# Tuning a nanobody against a bacterial PH domain-containing protein

The target is a PH domain-containing protein from the Bacteroidota/Chlorobiota group.

Target sequence: MADESEQEYQAWQEDIQYLVDVLKESFESTDASYYQDDLNNILYVELEGLDDYSDEEITEIAKPILEELDLDFEDIFLLPKNV

Starting nanobody, numbered sequentially along the chain: QVQLVESGGGLVQPGGSLRLSCAASGRLSLFYIINWVRQPPGKGLEWVSGISELTLSTTYADSVEGRFTIIRDNDKKMVYLQMTSLKTEDTAVYYCARTGPGGGEFEYEGQGTQVTVSS

Computed backbone of the complex, before any changes:
């Protein structure tokens, strides 16, 4: 019971990190990070260089990634990361 | 299906301020834009402002830029339109509406909220 819960938590964190890594690569970003609002089930992903893209480009790149991975968040926001 | 419900309208004098609220029932797709649109008396719909549900980027019609601010409260899942320096030309029924990725027609189901700017 406890071991299964710990494994699920670890797998969940690895899924988030994988999403962030895929987004980082897809936007050719040099620095990506994330943080969560657990109370509201929100994931914030910060990507260096996101300002270089239009909203249409961001949606076009991110939509297939987010739909394929289908993480169970209420909201996922993609934000520019200042250097 | 998601419904968007507007509130916060009223009668206000020119130069005044008002904040409209948009509450979403149900889950929104991450790829929608939430918009404020308005319908002045006897006229068609006019786009006012929008916010991306993915990037939180905001956009404004030229006629309201600098006076209106669209705000998302992520904790409450609310979108607001903070209006300042109101003019008689801002008199309209205001609707909260969504558009899908890549644009398209506005989707709204609420009754709207009346804003009247008059002396």
């Amino acid at each position: 019971m406890a071991d299964e819960s710990e494994q699920e938590y670890q797998a969940w964190q690895e899924d988030i990190q994988y999403l962030v890594d895929v987004l980082k690569e897809s936007f050719e970003s040099t620095d990506a990070s994330y943080y969560q609002d657990d109370l509201n089930n929100i994931l914030y992903v910060e990507l260096e260089g996101l300002d270089d893209y239009s909203d249409e480009e961001i949606t076009e790149i991110a939509k297939p990634i987010l739909e394929e991975l289908d993480l169970d968040f209420e909201d996922i926001f993609l934000l520019p990361k200042n250097v | 299906q998601v419904q968007l419900v507007e509130s916060g309208g009223g009668l206000v004098q020119p130069g005044g301020s008002l904040r409209l609220s948009c509450a979403a029932s149900g889950r929104l797709s991450l790829f929608y834009i939430i918009n404020w649109v308005r319908q002045p008396p006897g006229k068609g719909l006019e786009w006012v402002s929008g916010i991306s549900e993915l990037t939180l980027s905001t956009t404004y019609a030229d006629s309201v830029e600098g006076r209106f601010t669209i705000i998302r409260d992520n904790d409450k899942k609310m979108v607001y339109l903070q209006m300042t320096s109101l003019k008689t030309e801002d008199t309209a029924v205001y609707y909260c509406a969504r558009t899908g990725p890549g644009g398209g027609e506005f989707e709204y189901e609420g009754q709207g909220t009346q804003v009247t700017v008059s002396s």

Every structure and outcome here is computed, and none has been confirmed by experiment.

## F to E at position 31, E to W at position 53

The binder's F31, in CDR1, rests against K63, L66 and E67 of a target helix, while its E53, in CDR2, lies near the like-charged target D75. Following these mutations, predicted binding is reduced, and the starting sequence remains the working design.

The mutant has no reliable bound structure. Glutamate plausibly suits the helix less well than a hydrophobic ring, though the bulky tryptophan could also be responsible.

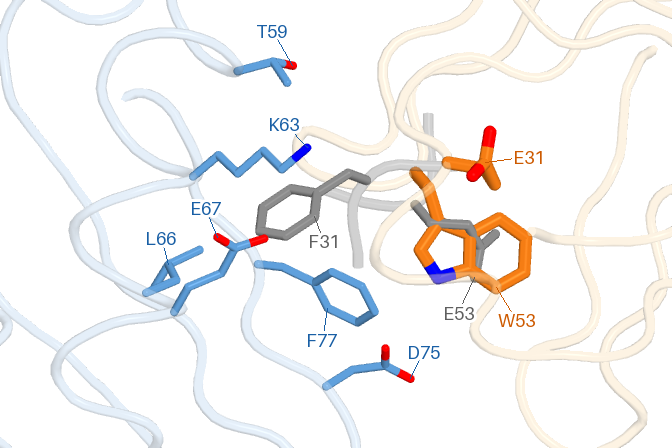
F to E at 31 and E to W at 53 near target K63, L66, E67 and D75, with old side chains gray, new ones orange and target residues blue. Only one of the repeated predictions is pictured each time, with dashes for its possible hydrogen bonds; the text counts only contacts that most of the models share.

## L to I at position 54, T to N at position 55

The binder's L54 lies against L78 of a target strand, and their backbones share a hydrogen bond. Its neighbor T55 hydrogen-bonds to target D55 and touches I58. Computed against the working design, this pair is strongly negative for binding.

No dependable placement emerges. Isoleucine branches close to the backbone and may disturb the strand pairing, while asparagine lacks threonine's methyl group for packing.

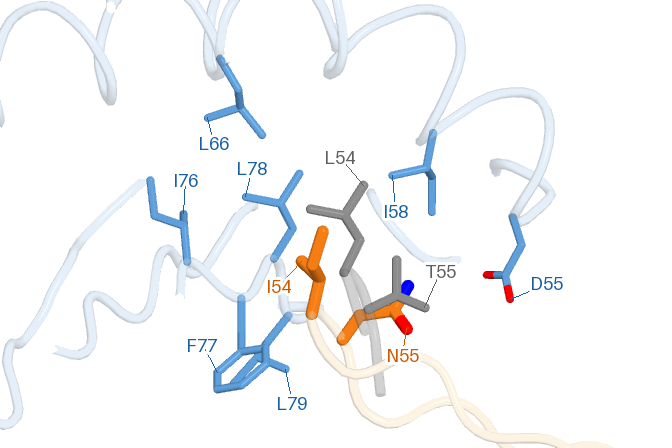
L to I at 54 and T to N at 55, overlaid on the earlier pose beside target D55, I58 and L78.

## F to A at position 31, E to V at position 53

These mutations replace the binder ring that covers target K63, L66 and E67, and the acid near target D75. The mutant is predicted to bind less strongly than the working design.

Its contacts are uncertain. Losing F31 may cost more than is gained by relieving charge repulsion, but neither mutation is tested alone.

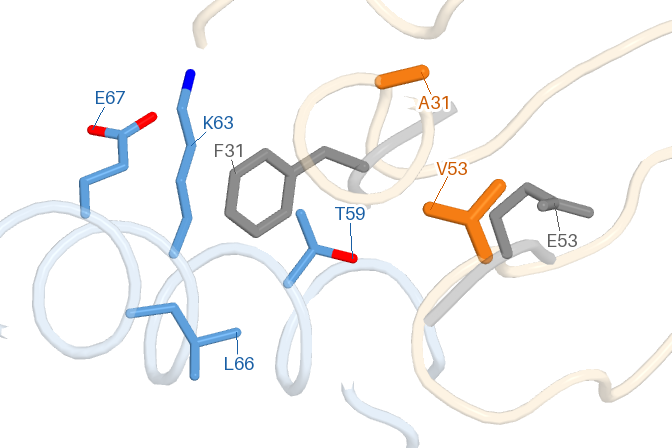
F to A at 31 and E to V at 53, with target T59, K63, L66 and E67.

## S to R at position 57, P to V at position 101

The binder's S57, in CDR2, hydrogen-bonds to target D55, and its P101, in CDR3, only grazes target T59 and K63. Following the two mutations, predicted binding is enhanced, and this mutant becomes the working design.

R57 lies along target D55, forms a salt bridge with it and hydrogen-bonds to the backbone of target L50 and Y53. V101 settles against target D55, E56 and T59, although the binder's R27 loses its hydrogen bond to the target F73 backbone. Arginine's reach and positive charge seem well suited to this acidic patch, and valine adds packing, so either could supply the gain.

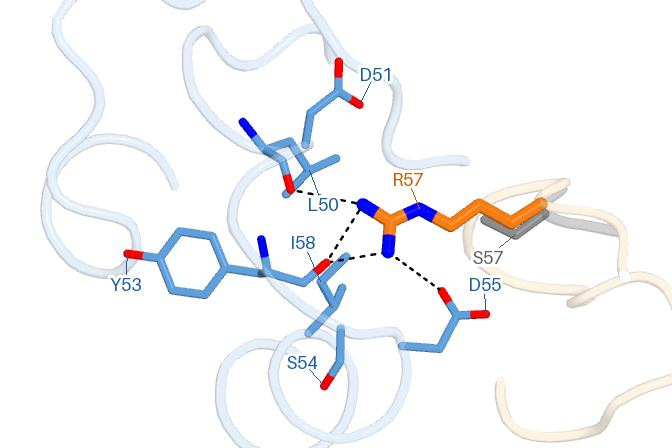
S to R at 57, with target L50, Y53 and D55.

## L to Y at position 54, T to I at position 55

In the working design, L54 pairs with target L78, and T55 contacts target D55 and I58. The computed effect of replacing both is strongly negative for binding.

The mutant cannot be placed with confidence. Tyrosine may be too large beside the target strand, and isoleucine has no hydroxyl to offer target D55.

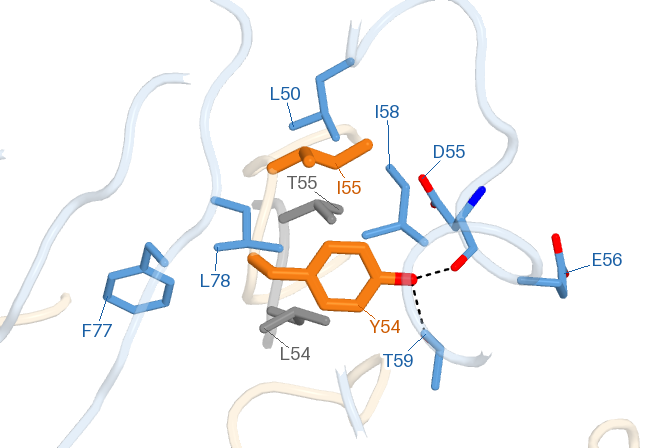
L to Y at 54 and T to I at 55, with target D55, I58, F77 and L78.

## L to F at position 54, R to G at position 57

Here the leucine on target L78 changes along with the arginine that engages target L50, Y53 and D55. The prediction suggests that this mutant binds far less strongly than the working design.

There is no trustworthy complex to inspect. Glycine removes every side-chain interaction at 57 and may loosen CDR2, while phenylalanine may crowd the target strand.

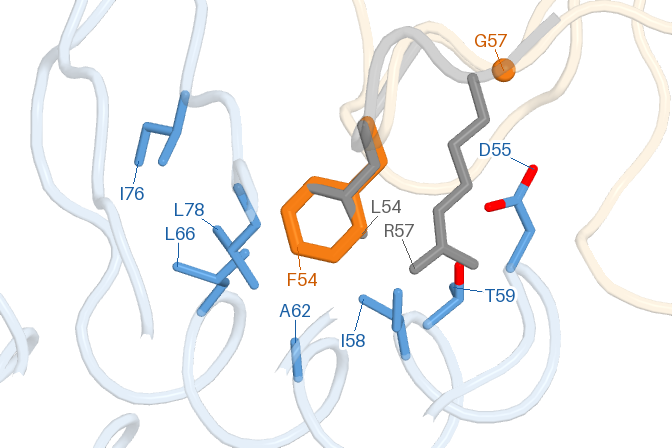
L to F at 54 and R to G at 57, with target D55, I58, I76 and L78.

## S to T at position 52

The binder's S52, near the start of CDR2, only brushes target D55. Following this mutation, predicted binding is sharply reduced.

One added methyl group leaves the binding mode unresolved, which so light a contact does not explain. Perhaps the loop needs a very small residue here to keep its shape.

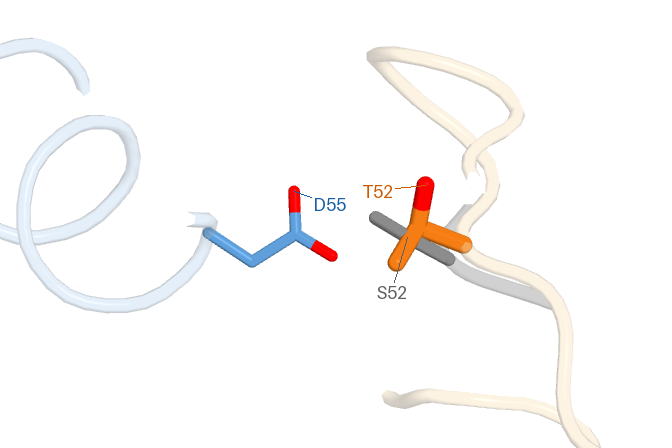
S to T at 52, overlaid on the earlier pose beside target D55.

## E to L at position 53

In the working design, E53 makes only glancing contact with target I76 and F77. Computed against that design, leucine is flat for binding, so glutamate stays.

L53 touches the same residues just as lightly, and the binder's framework residue R72 loses its packing against target F77. This side chain appears to contribute little, even though its neighbors are sensitive.

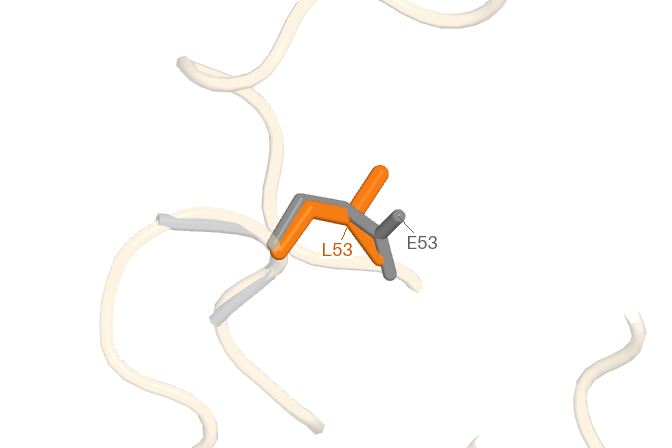
E to L at 53, with no target residue close enough to draw.

## R to S at position 57

This reversion removes the arginine that pairs with target D55 and reaches the backbone of target L50 and Y53. The mutant is expected to bind less strongly than the working design.

S57 scarcely reaches target D55, and the binder's own D75 no longer rests against target N40. Because V101 stays in the binder, this comparison isolates a predicted benefit from arginine, probably through its salt bridge and hydrogen bonds.

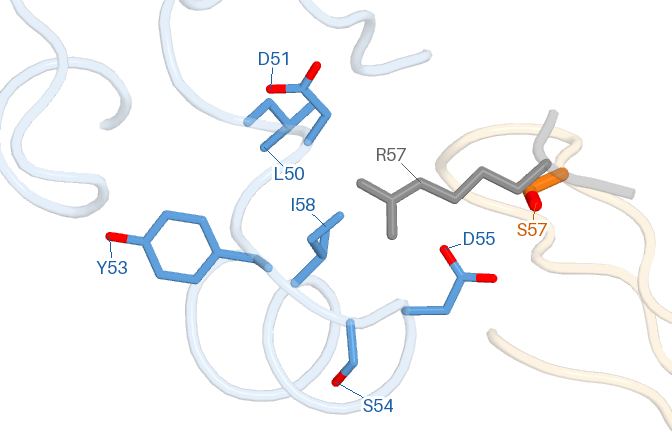
R to S at 57, with target L50, Y53 and D55.

## L to F at position 54, R to Y at position 57

The binder's L54 holds target L78, while its R57 links target L50, Y53 and D55. With aromatic rings at both positions, modelled binding is greatly reduced.

No convincing bound arrangement results. Tyrosine keeps some of arginine's bulk but cannot form a salt bridge, and phenylalanine may again fit poorly at 54.

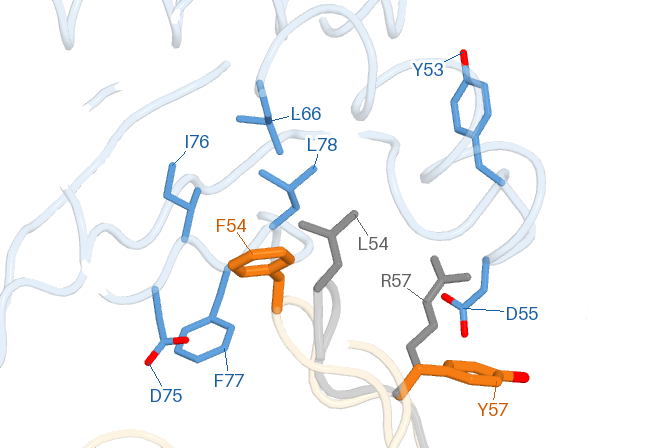
L to F at 54 and R to Y at 57, overlaid on the earlier pose beside target Y53, D55 and L78.

## L to D at position 56

The binder's L56, in CDR2, leans on F77 of the target strand. Against the working design, the computed outcome is strongly negative for binding.

The mutant's position on the target is uncertain. A short, charged side chain is costly to strip of water and covers an aromatic ring poorly, so this site likely needs a hydrophobic residue.

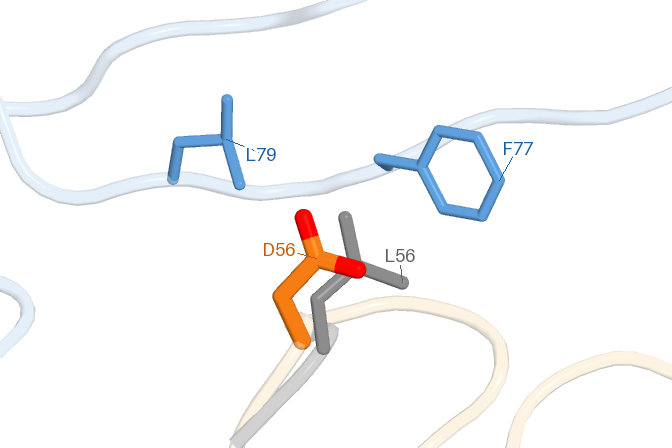
L to D at 56, overlaid on the earlier pose beside target F77 and L79.

## S to G at position 29

The binder's S29 sits in CDR1 and makes no consistent contact with the target. The glycine mutant is predicted to bind more strongly than the working design and takes its place.

G29 has no lasting contact either, so contacts do not explain the gain. Glycine allows backbone angles that other residues disfavor, which may help the loop settle.

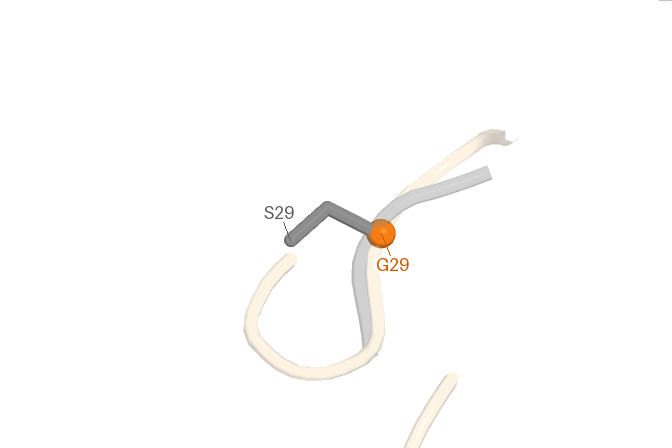
S to G at 29, with no target residue close enough to draw.

## L to V at position 30, L to M at position 54

The binder's L30, in CDR1, lightly touches target L66, D75 and I76, and its L54 pairs with target L78. Following these mutations, predicted binding is reduced.

M54 keeps both the backbone hydrogen bond and the packing with target L78, while V30 grazes only target I76. Flexible methionine seems able to preserve the strand pairing. The loss could come from a looser fit there or from valine's shorter reach.

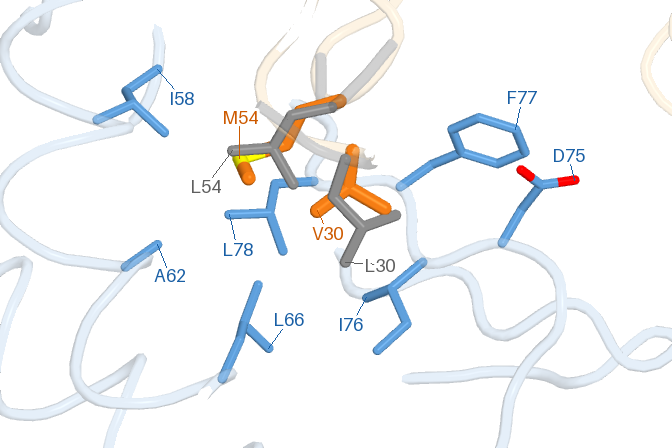
L to M at 54 and L to V at 30, with target L66, D75, I76 and L78.

## F to Y at position 31, S to D at position 52

The binder's F31 now covers target T59, K63, L66 and E67, and its S52 just reaches target D55. Computed against the working design, this pair is negative for binding.

Y31 keeps the other helix contacts but loses target L66. D52 presses against the like-charged target D55, while the binder's E53 is no longer close to target D75. Both the lost hydrophobic contact and the new repulsion are plausible causes.

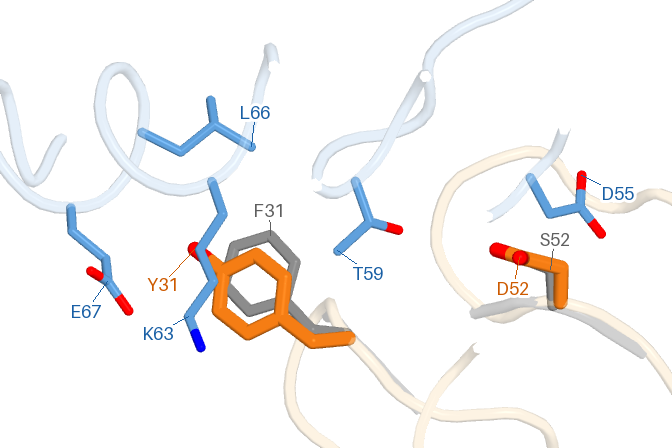
F to Y at 31 and S to D at 52, with target D55, T59, K63, L66 and E67.

## E to L at position 53, L to W at position 54

The binder's E53 sits near target D75, and its L54 lies against target L78. By prediction, this mutant binds far less strongly than the working design.

It adopts no well-defined pose. Since leucine at 53 alone is neutral in an earlier background, tryptophan is the likelier cause, probably because it is too bulky to let the backbones pair.

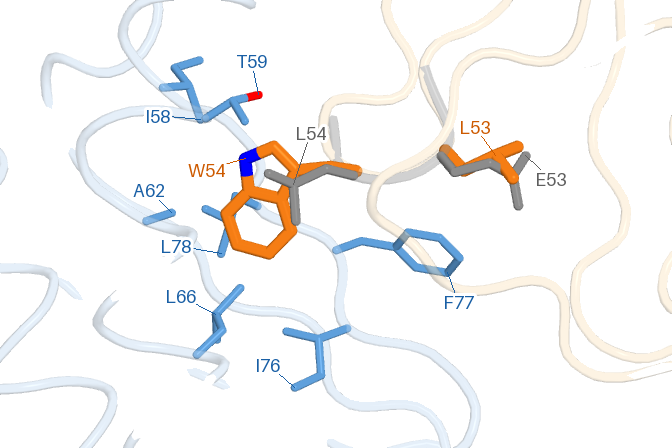
L to W at 54 and E to L at 53, overlaid on the earlier pose beside target I76, F77 and L78.

## S to T at position 52, alongside G29

The serine that skims target D55 changes to threonine again, now in a binder carrying G29. Following the mutation, computed binding is greatly reduced.

Again no reliable complex is obtained. The same result in two backgrounds supports the idea that position 52 has little room for a branched side chain.

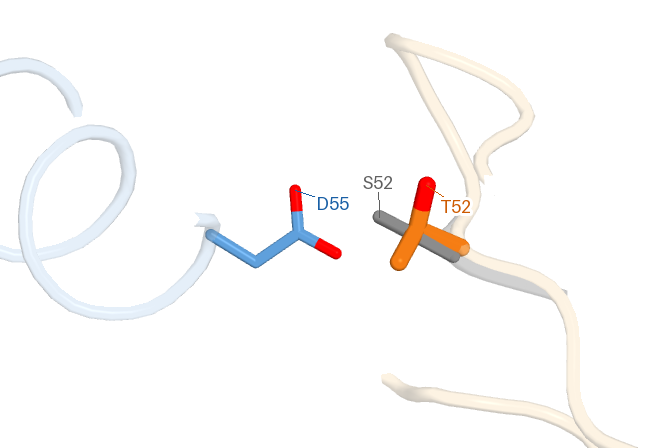
S to T at 52, superimposed on the earlier pose with target D55.

## L to F at position 30, G to E at position 100

The binder's L30 makes only faint contact with target L66, D75 and I76, and its G100, in CDR3, has no regular partner on the target. The computed outcome is positive for binding, and both mutations enter the working design.

F30 packs against D75 and I76 of the target strand, while E100 makes no stable contact. The larger ring offers the more visible explanation, but an indirect effect of glutamate on CDR3 cannot be excluded.

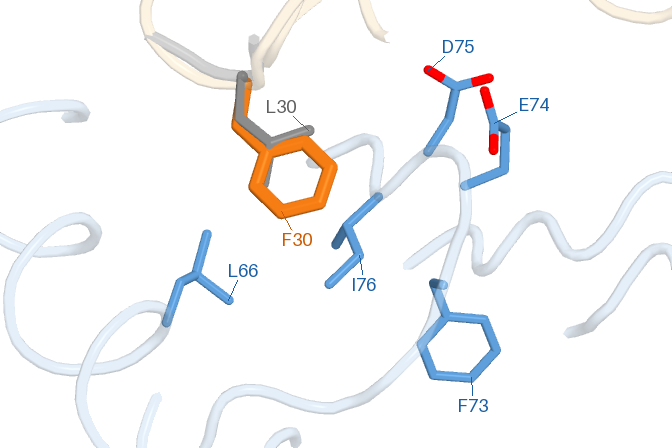
L to F at 30, with target L66, F73, D75 and I76.

## R to K at position 27

In the working design, R27 of CDR1 hydrogen-bonds to the backbone of F73 in a target loop. The lysine mutant is predicted to bind about as strongly, so arginine stays.

K27 only brushes target F73 and E74. The hydrogen bond therefore seems dispensable, at least while a positive charge remains near this acidic loop.

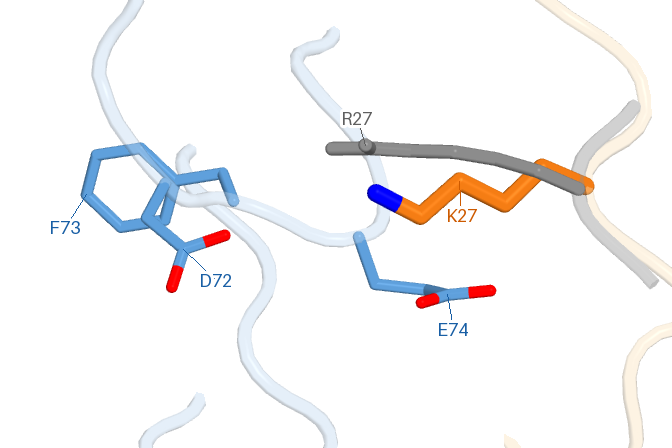
R to K at 27, with target D72, F73 and E74.

## F to L at position 30, R to S at position 57

These reversions replace the ring on target D75 and I76 and the arginine that grips target L50, Y53 and D55. Following them, predicted binding is reduced, and neither is kept.

L30 still packs against the same target residues, whereas S57 offers only a hydrogen bond to target D55. Losing arginine is already unfavorable alone and could account for this result, so the separate value of F30 remains open.

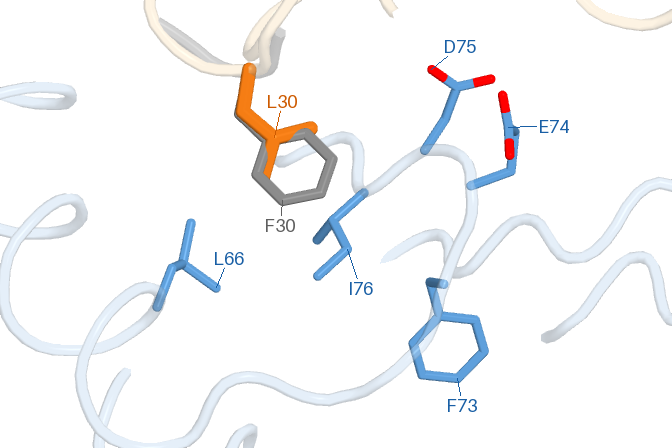
F to L at 30, with target L66, F73, D75 and I76.

## The resulting design

The best design overall carries S to G at position 29, L to F at 30, S to R at 57, G to E at 100 and P to V at 101. It is predicted to bind far better than the start, with a confidently modelled interface.

Final sequence: QVQLVESGGGLVQPGGSLRLSCAASGRLGFFYIINWVRQPPGKGLEWVSGISELTLRTTYADSVEGRFTIIRDNDKKMVYLQMTSLKTEDTAVYYCARTEVGGGEFEYEGQGTQVTVSS

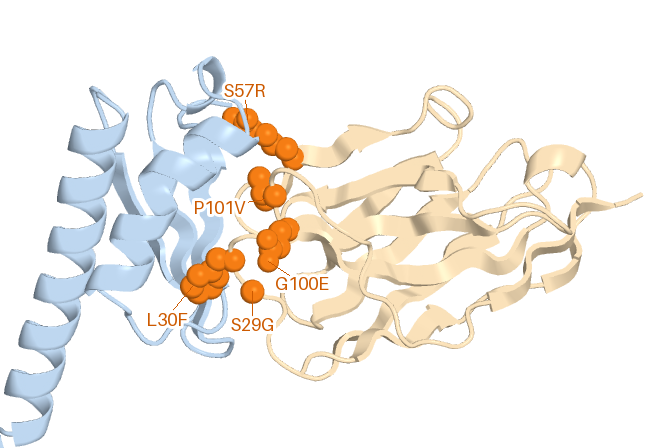
The whole final complex, with the target pale blue, the binder pale orange and side chains that differ from the start as orange spheres.

## What this target wants from a binder

The predictions favor a CDR2 that meets the target strand with hydrophobic side chains and target D55 with polar ones. In the binder, that means L54 paired with target L78, L56 on target F77, and T55 and the long, positive R57 at target D55. Single mutations support L56, R57 and a small serine at 52, whereas the case for L54 and T55 rests on double mutants.

Around this core, the favored design lays F31 and V101 on the target helix and F30 on the strand, although none is tested alone. Glycine at 29 appears to help indirectly. The binder's framework adds salt bridges from R72 to target D75 and from K77 to target E74, both untested by mutation. Positions 27 and 53 tolerate lysine and leucine, respectively.

The predictions advise against threonine at 52, aspartate at 56 and giving up arginine at 57. Less directly, they also disfavor aromatic rings or isoleucine at 54, replacing F31, and placing another negative charge beside target D55.